# A nanobody at the helix and strand surface of PqqD

A phenylalanine on a helix, with lysines close by, gave this site its character: an oily ring in charged surroundings, next to a short strand. The target was pyrroloquinoline quinone biosynthesis protein PqqD from unclassified Theionarchaea, and the binder was a nanobody of 126 residues. All structures and all shifts in binding described here came from computation, not experiment.

Target sequence: MKAKLRKGVRIRPEAFGGVVQIKDGGAFQVDPIGFDIISQIKEGIEIDHIIKNMKEKYEDSPKVEEDIHKFTQKLVEEGVIEIEKE

Starting nanobody: QVQLVESGGGLVQAGGSLRLSCAVSGRTFDINIIGWFRQAPGKEREFVAGIRWSSGSTYVADSAKGRFTISRDNAKNSVYLQMDSLKPEDTALYYCAADTSPFINSYDRPEGYDYWGQGTQVTVSS

Folding the sequences together gives this model.
């Protein structure tokens, strides 16, 4: 399963993590882990691989996988990413 | 799911103090931030203070800095807003809210909070 940033979405690194700017002026902040995940999406890494990468980098637990799914669902709802089907 | 119940509101004279309580229950493990918001008649909902559930780090809006303190009682799963040096401008309906969105920093944005209490009224007379 692959996702991509929607058109007009910009991301900017910050010391606290990052800022996500949506077309039409909306913006919100993410922590360093959230920014890492969004950056991988921007580079075209599949969500299953992102989950594997984050488990290896931080903590191999079911909570990491659950949190990544919840986060990506929120990003879809907020218009930050879209899910590609092929 | 998370449930939030506010209490401690009331009528107080300017310069006085109140302590609001927020009883938190349900899936508290999912909580990132507990925030206090307020809404005066004819105004938009405004961030007052927040506390990060895991670390206890606090955030206070400029309008409340030096007068309001947010704290947590770990044993009781409760969050408190101590309001000192109250002004008539502090009159509002005060809401407790929970942000359960992982990896997002929503602390001063009401749109980032998933669960809300019903509110407790604070009225400050001159």
């Amino acid at each position: 399963m692959k996702a991509k940033l929607r058109k007009g979405v910009r991301i900017r690194p910050e010391a606290f993590g990052g800022v996500v700017q949506i077309k039409d002026g909306g913006a919100f902040q993410v922590d360093p882990i959230g920014f890492d995940i969004i950056s991988q999406i921007k580079e075209g890494i599949e969500i299953d691989h992102i989950i594997k990468n984050m488990k290896e980098k931080y903590e191999d637990s079911p909570k990491v996988e659950e949190d990544i799914h919840k986060f990506t669902q929120k990003l879809v709802e907020e218009g930050v990413i879209e899910i590609e089907k092929e | 799911q998370v449930q939030l119940v506010e209490s401690g509101g009331g009528l107080v004279q300017a310069g006085g103090s109140l302590r609001l309580s927020c009883a938190v229950s349900g899936r508290t493990f999912d909580i990132n931030i507990i925030g206090w918001f307020r809404q005066a008649p004819g105004k938009e909902r405004e961030f007052v203070a927040g506390i990060r559930w895991s670390s206890g780090s606090t955030y206070v809006a400029d309008s409340a800095k030096g007068r309001f303190t947010i704290s947590r009682d770990n044993a009781k799963n409760s969050v408190y807003l101590q309001m000192d040096s109250l002004k008539p401008e502090d009159t509002a309906l005060y809401y407790c809210a929970a942000d359960t969105s992982p990896f997002i920093n929503s602390y001063d944005r009401p749109e980032g909070y998933d669960y809300w209490g019903q509110g407790t009224q604070v009225t400050v007379s001159s």

Residues are numbered sequentially along each chain, without an antibody numbering scheme. At the start, the nanobody's third binding loop, CDR3, made most of the contacts, lying across target Phe71 and reaching the strand at Phe28, Gln29 and Val30. A script chose the mutations, all in the nanobody, and each variant was compared with its parent, the best design up to that point.

## Arg27Asn/Ile104Asn

Arg27Asn/Ile104Asn scored far below the starting design. Arg27 in CDR1 had formed a salt bridge with target Glu66, and Ile104 in CDR3 had rested against target Phe71 and Lys74. The variant could not be placed reliably on the target. Asparagine offered neither a positive charge nor an oily surface, so either loss could have been responsible.

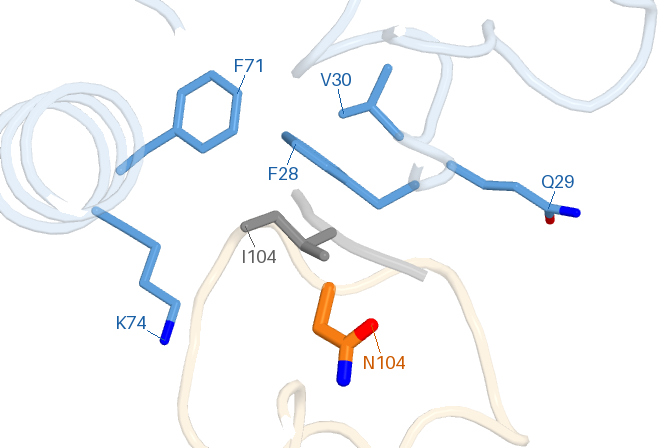
Ile104Asn overlaid on the parent's pose near target Phe28, Phe71 and Lys74, with the old side chain gray, the new one orange and target residues blue. The close-ups each come from a single predicted structure, whose polar contacts are dashed; the description keeps to bonds found in a majority of the models.

## Ser101Asp/Phe103Leu

This pair also fell far below the parent. In CDR3, Ser101 had only grazed target Lys74, but Phe103 had lain among Ile33, Gly34, Ile37, Asp67, Ile68 and Phe71 of the target's helices. No dependable pose emerged. Leucine may have underfilled that pocket, or aspartate may have brought a charge too near its oily rim.

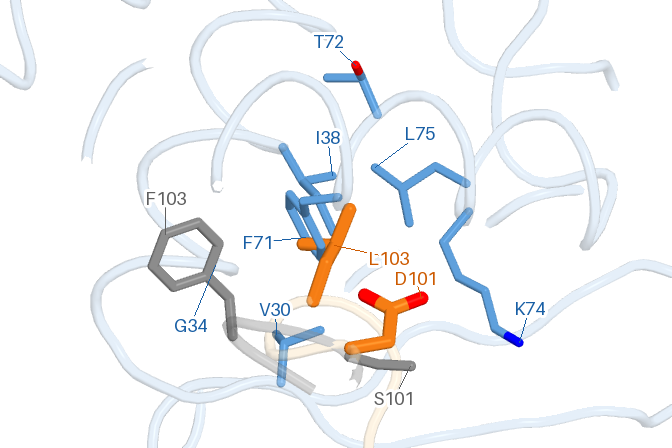
Ser101Asp/Phe103Leu overlaid on the parent's pose, with target Gly34, Phe71 and Lys74.

## Phe29Tyr/Ser101Thr

With Phe29Tyr/Ser101Thr, the design scored far above its parent and replaced it. CDR1 position 29 brushed target Lys63 with either ring. Thr101, however, settled against target Phe71 and Lys74, although binder Thr100 lost a hydrogen bond to target Lys70. Threonine's extra methyl group plausibly improved the fit, but neither mutation was tested alone.

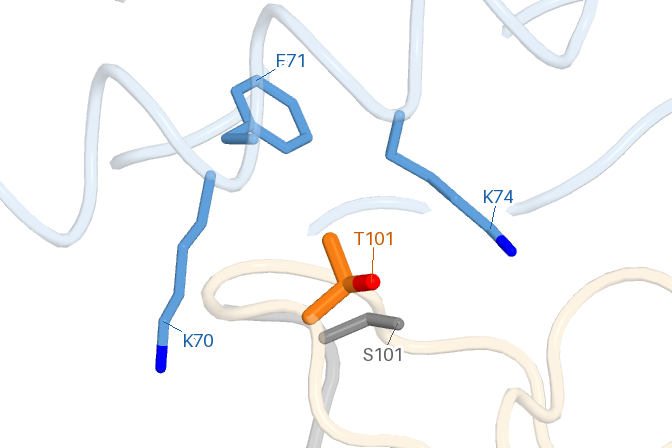
Ser101Thr beside target Lys70, Phe71 and Lys74.

## Ile104Ser

Ile104Ser scored below the new parent. The isoleucine had by now spanned target Phe28 and Phe71, linking strand and helix. Serine merely skimmed target Gln29, and binder Thr101 also lost touch with Phe71. A small polar side chain apparently could not cover the two rings as a branched hydrocarbon had.

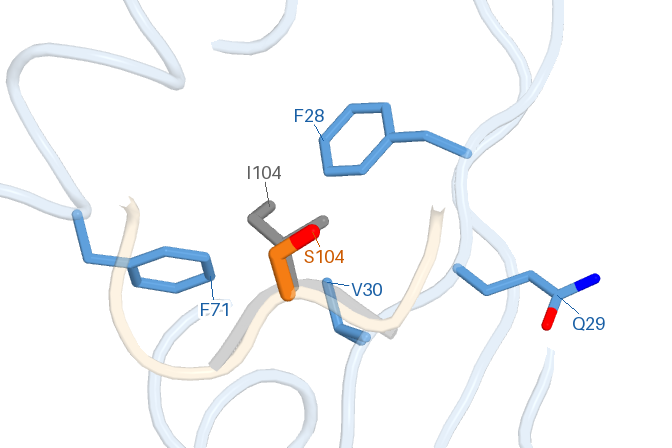
Ile104Ser with target Phe28, Gln29, Val30 and Phe71.

## Asn105Leu/Arg109Lys

The CDR3 pair Asn105Leu/Arg109Lys came in below the parent. Leu105 kept the backbone hydrogen bond to target Gln29 and extended its contacts to Phe16 and Asp31. Arg109 had leaned on target Phe28 and formed a salt bridge with Glu78, whereas lysine did neither, lying loosely by target Gly25 and Gly26. One position thus gained contacts while the other lost them.

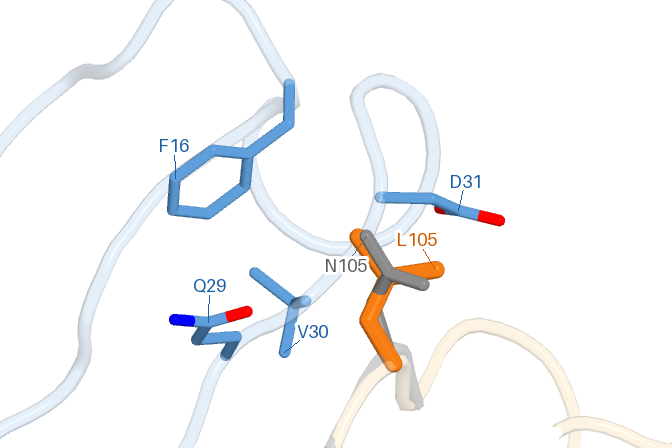
Asn105Leu with target Phe16, Gln29, Val30 and Asp31.

## Pro102Tyr/Gly112Glu

Pro102Tyr/Gly112Glu scored far below the parent. Pro102 had fitted against target Asp67 and Lys70, and tyrosine retained only Asp67. Glu112 had just slight contact with target Lys74, while binder Asp114 lost its salt bridge to that lysine. Proline and glycine both have unusual backbone preferences, so replacing either may have distorted CDR3.

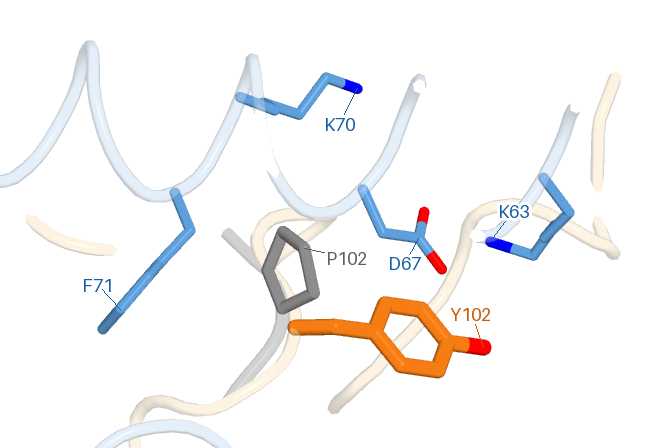
Pro102Tyr with target Lys63, Asp67, Lys70 and Phe71.

## Asn105Leu

On its own, Asn105Leu scored above the parent and was carried forward. Asparagine had touched target Gln29 and Val30. Leucine added Phe16 and Asp31 and preserved the backbone bond to Gln29, probably burying more nonpolar surface, although binder Phe103 slipped off target Ile68. The comparison implicated Arg109Lys in the earlier pair's decline.

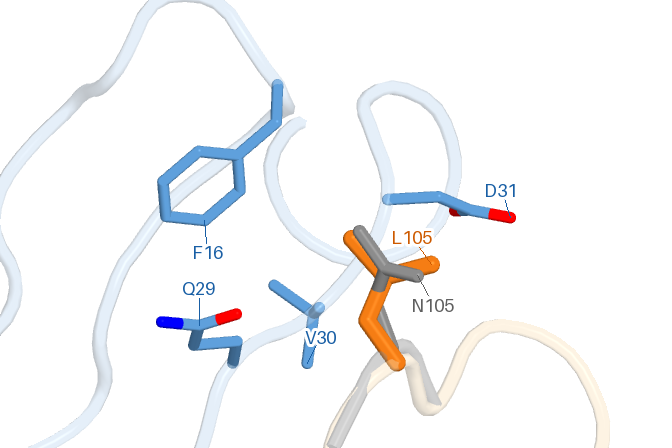
Asn105Leu among target Phe16, Gln29, Val30 and Asp31.

## Pro102Arg/Leu105Met

Combining Pro102Arg with Leu105Met put the design far below its parent. The proline had sat against target Asp67 and Lys70, and the leucine against the strand and Phe16, but the variant's placement was too uncertain for new contacts to be read. Both replacements were more flexible, and arginine may have been repelled by Lys70. Their effects could not be separated.

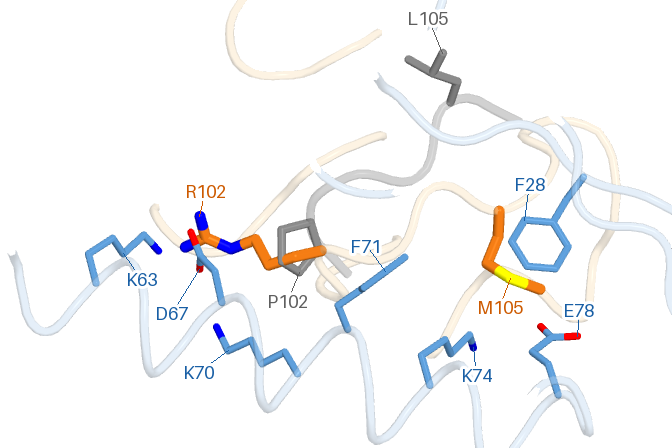
Pro102Arg/Leu105Met overlaid on the parent's pose, with target Phe28, Asp67, Lys70 and Phe71.

## Asp30Leu/Gly112Ala

Asp30Leu/Gly112Ala scored below the parent. Asp30 in CDR1 had formed a salt bridge with target Lys70, despite lying near the like-charged Glu66, and leucine hardly reached that lysine. Ala112 took over a backbone hydrogen bond to target Lys74 from binder Glu111, while binder Ser106 and Arg109 left target Phe28. The lost charge pair and the uncovered ring were both plausible costs.

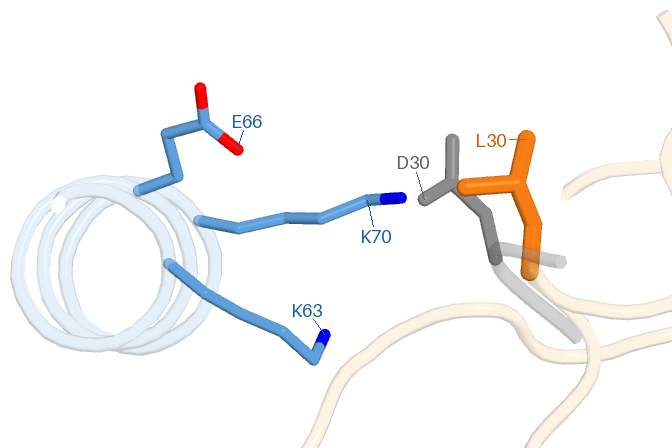
Asp30Leu near target Lys63, Glu66 and Lys70.

## Ile104Gly/Ser106Gln

A score far below the parent's followed Ile104Gly/Ser106Gln. Glycine gave up the isoleucine's contacts with target Phe28 and Phe71. Gln106 still touched Phe28 but lost the hydrogen bonds that serine had made to the backbone of target Gln29. The variant seemed to have weakened both the oily core and the attachment to the strand.

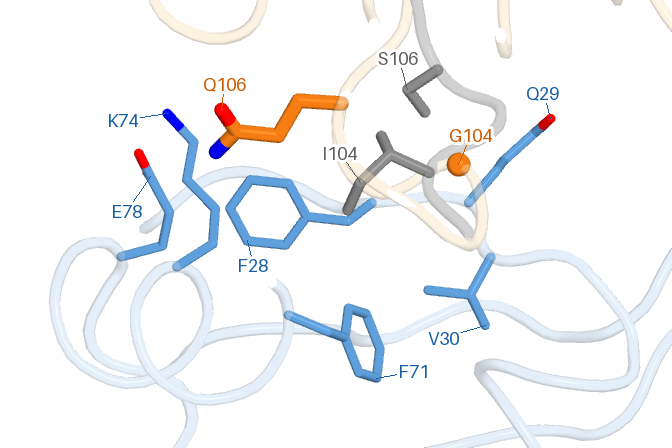
Ile104Gly/Ser106Gln with target Phe28, Gln29, Val30 and Phe71.

## Glu111Pro

Glu111Pro scored about level with the parent and was not kept. Both residues at this CDR3 position made a backbone hydrogen bond to target Lys74. Proline retains the carbonyl oxygen that can accept such a bond, which probably explained why the glutamate side chain was dispensable.

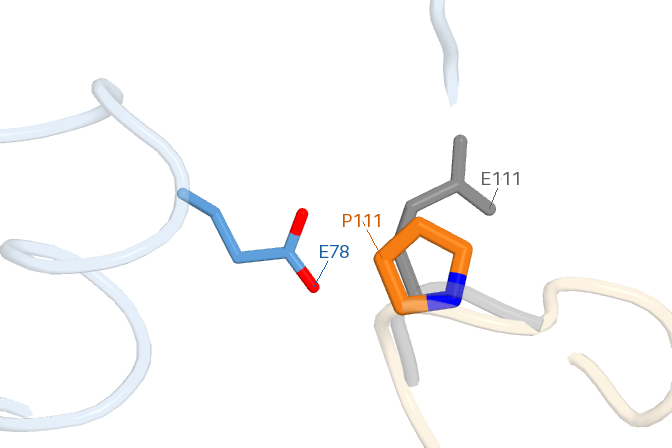
Glu111Pro near target Glu78.

## Asp30His/Ser106Ile

The Asp30His/Ser106Ile variant landed far below the parent. Histidine lost the salt bridge to target Lys70 and only brushed Glu66. Ile106 kept the backbone-to-backbone bond with target Gln29 but had no hydroxyl to offer, and binder positions 104, 106 and 109 all came away from target Phe28. New contacts between binder Tyr107 and target Glu78 evidently did not compensate.

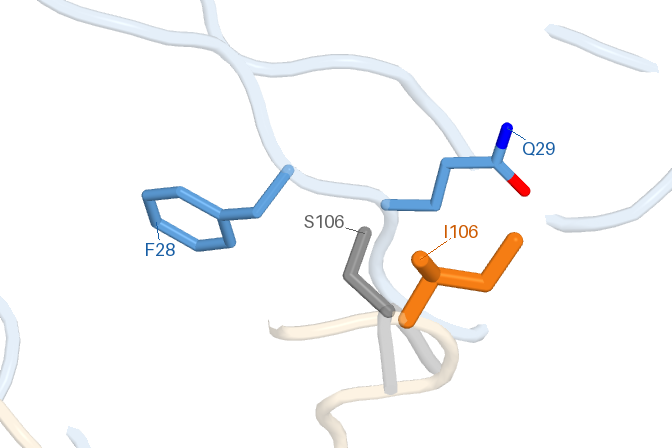
Ser106Ile beside target Phe28 and Gln29.

## Pro110Arg/Glu111Pro

Pro110Arg/Glu111Pro scored above the parent and took its place. Pro110 had made no lasting contact, whereas arginine reached target Ile22. Pro111 now nestled against target Phe28, Lys74 and Glu78, and the backbone bond to Lys74 passed to binder Gly112. Meanwhile, binder Ile104 left Phe28 and Arg109 lost its salt bridge to Glu78. Since Glu111Pro alone had been neutral, the gain seemed to require Pro110Arg, perhaps because it let the new proline settle onto the target.

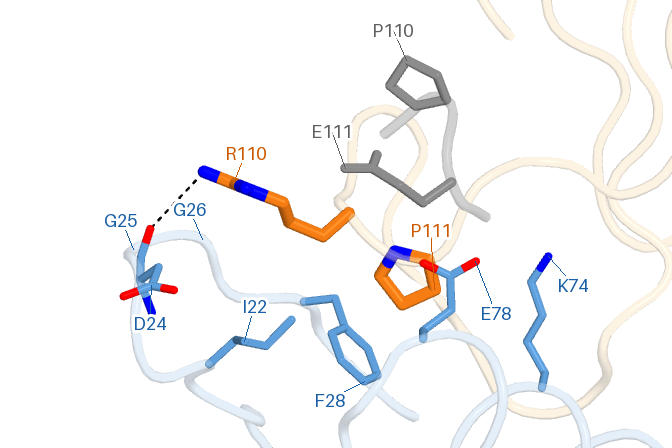
Pro110Arg/Glu111Pro, with the old binder overlaid on the new pose, near target Ile22, Phe28, Lys74 and Glu78.

## Gly112Asp

Gly112Asp dropped the score below that of the new parent. The glycine's backbone bond to target Lys74 disappeared, and aspartate brought a negative charge close to target Glu78. Binder Arg110 lost target Ile22, and Pro111 lost Phe28 and Glu78. Repulsion or backbone strain probably displaced this stretch, outweighing the return of the salt bridge from binder Arg109 to Glu78.

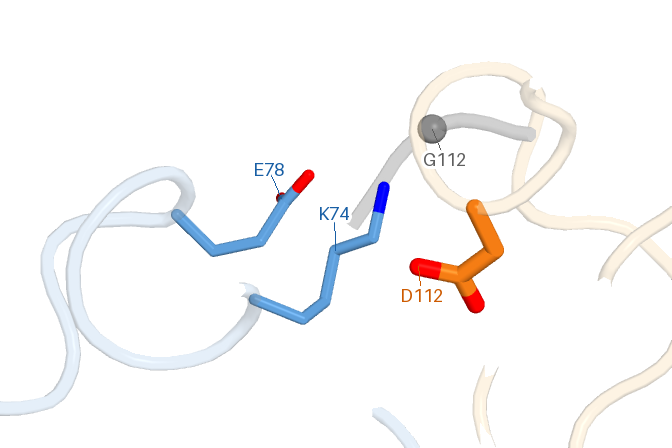
Gly112Asp with target Lys74 and Glu78.

## Ile31Val/Asp99Leu

Ile31Val/Asp99Leu scored far below the parent. Neither position, in CDR1 and CDR3 respectively, made persistent contact with the target before or after mutation. Elsewhere, binder Asp30 lost its salt bridge to target Lys70, and Ser106 lost its hold on target Phe28 and Gln29. Direct contacts at the mutated positions did not explain the result.

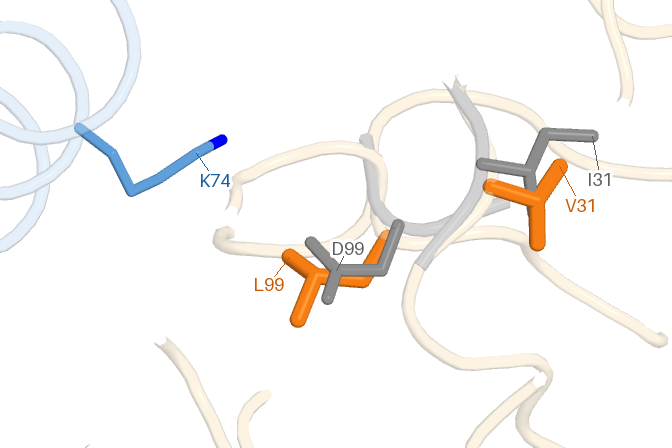
Ile31Val/Asp99Leu, with target Lys74.

## Ser106Thr/Arg109Lys

Ser106Thr/Arg109Lys left the score essentially unchanged, and the parent stayed. Threonine preserved serine's contact with target Phe28 and its hydrogen bond to the Gln29 backbone. Lys109 only skimmed target Ala27 and Phe28, and binder Arg110 left target Ile22. Lysine may have been tolerated this time because Arg109 in this parent had no salt bridge to lose.

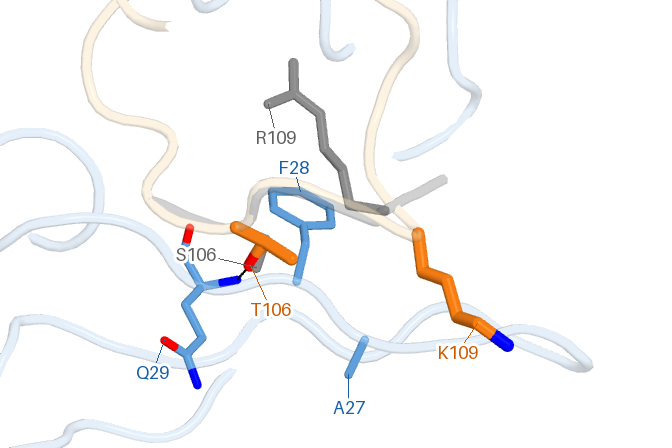
Ser106Thr/Arg109Lys with target Ala27, Phe28 and Gln29.

## Ser55Asp/Ser106Thr

The score for Ser55Asp/Ser106Thr roughly matched the parent's, so neither mutation was adopted. Position 55 in CDR2 had no sustained contact as either residue. Thr106 again reproduced serine's interactions with target Phe28 and Gln29, suggesting that either small hydroxyl-bearing side chain suited the strand.

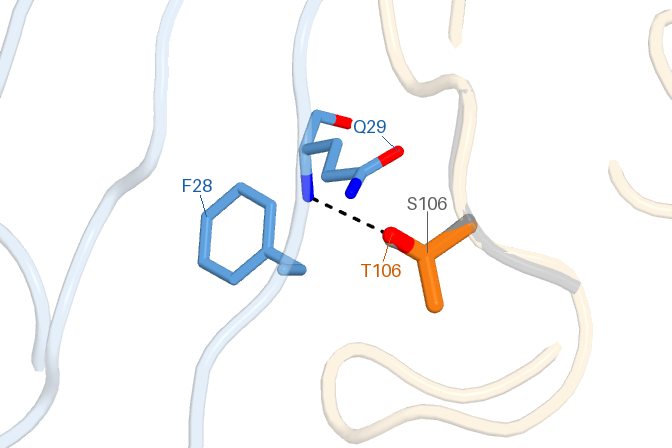
Ser106Thr next to target Phe28 and Gln29.

## Asp99Leu

Asp99Leu alone scored far below the parent. Neither side chain engaged the target, yet binder Asp30 lost its bridge to target Lys70, and binder Ser106 and Arg109 left target Phe28. This mutation was therefore enough to produce a large decline without Ile31Val. The aspartate may have supported the shape of CDR3 from within the nanobody.

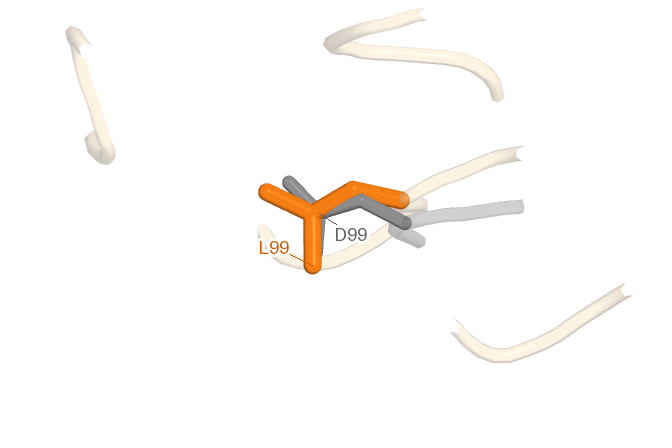
Asp99Leu, with no target residue near enough to be drawn.

## Asp99Leu/Ser106Thr

Paired with Ser106Thr, Asp99Leu again scored far below the parent. Leu99 made only glancing contact with target Lys74, and Thr106 shifted from target Phe28 toward Gln29. The salt bridge from binder Asp30 to target Lys70 was lost, as in both other Leu99 variants, consistent with an indirect disturbance that threonine did not repair.

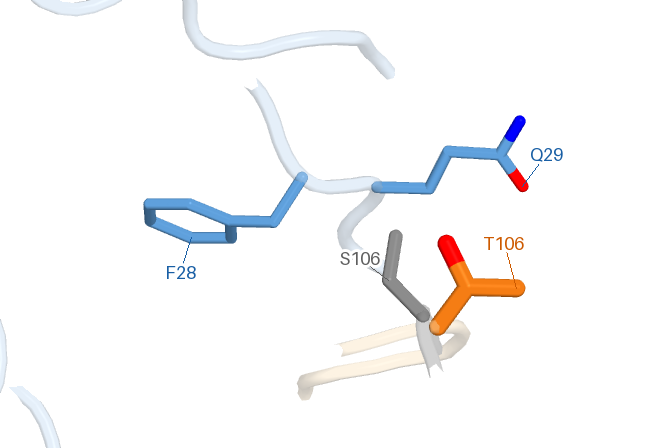
Ser106Thr alongside target Phe28 and Gln29.

## The final design

The best design overall carried Phe29Tyr/Ser101Thr/Asn105Leu/Pro110Arg/Glu111Pro. It scored far above the starting nanobody, and its interface was predicted with confidence.

Final nanobody: QVQLVESGGGLVQAGGSLRLSCAVSGRTYDINIIGWFRQAPGKEREFVAGIRWSSGSTYVADSAKGRFTISRDNAKNSVYLQMDSLKPEDTALYYCAADTTPFILSYDRRPGYDYWGQGTQVTVSS

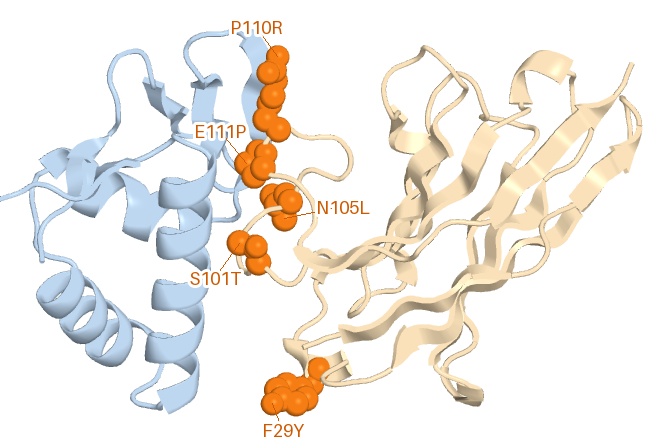
The whole final complex, with the target pale blue, the binder pale orange and the side chains that differ from the start as orange spheres.

## What the predictions favored at this site

The predictions favored a nonpolar CDR3 core around target Phe71. Binder Phe103 filled the pocket between the helices and bonded through its backbone to target Asp31, with Thr101, Pro102 and Ile104 alongside. The case for isoleucine at 104 rested partly on a single mutation, whereas positions 101 to 103 were changed only in pairs.

Along the strand, the favored residues were leucine at binder position 105, reaching target Phe16, and serine or threonine at 106, hydrogen-bonded to the Gln29 backbone. Binder Arg110 and Pro111 together extended the interface over target Ile22, Phe28 and Glu78, while the value of arginine over lysine at 109 appeared to depend on its surroundings. At the rim, acidic binder residues met the target's lysines: Asp30 paired with Lys63 and Lys70, and Asp114 with Lys74.

The predictions argued against small or polar residues at 104 and against an acid in place of Gly112, near target Glu78. Less conclusively, they disfavored replacing Pro102, Phe103 or Asp30, or putting bulkier residues at 106. They also favored keeping binder Asp99, whose replacement by leucine was consistently costly even though it made no steady contact with the target.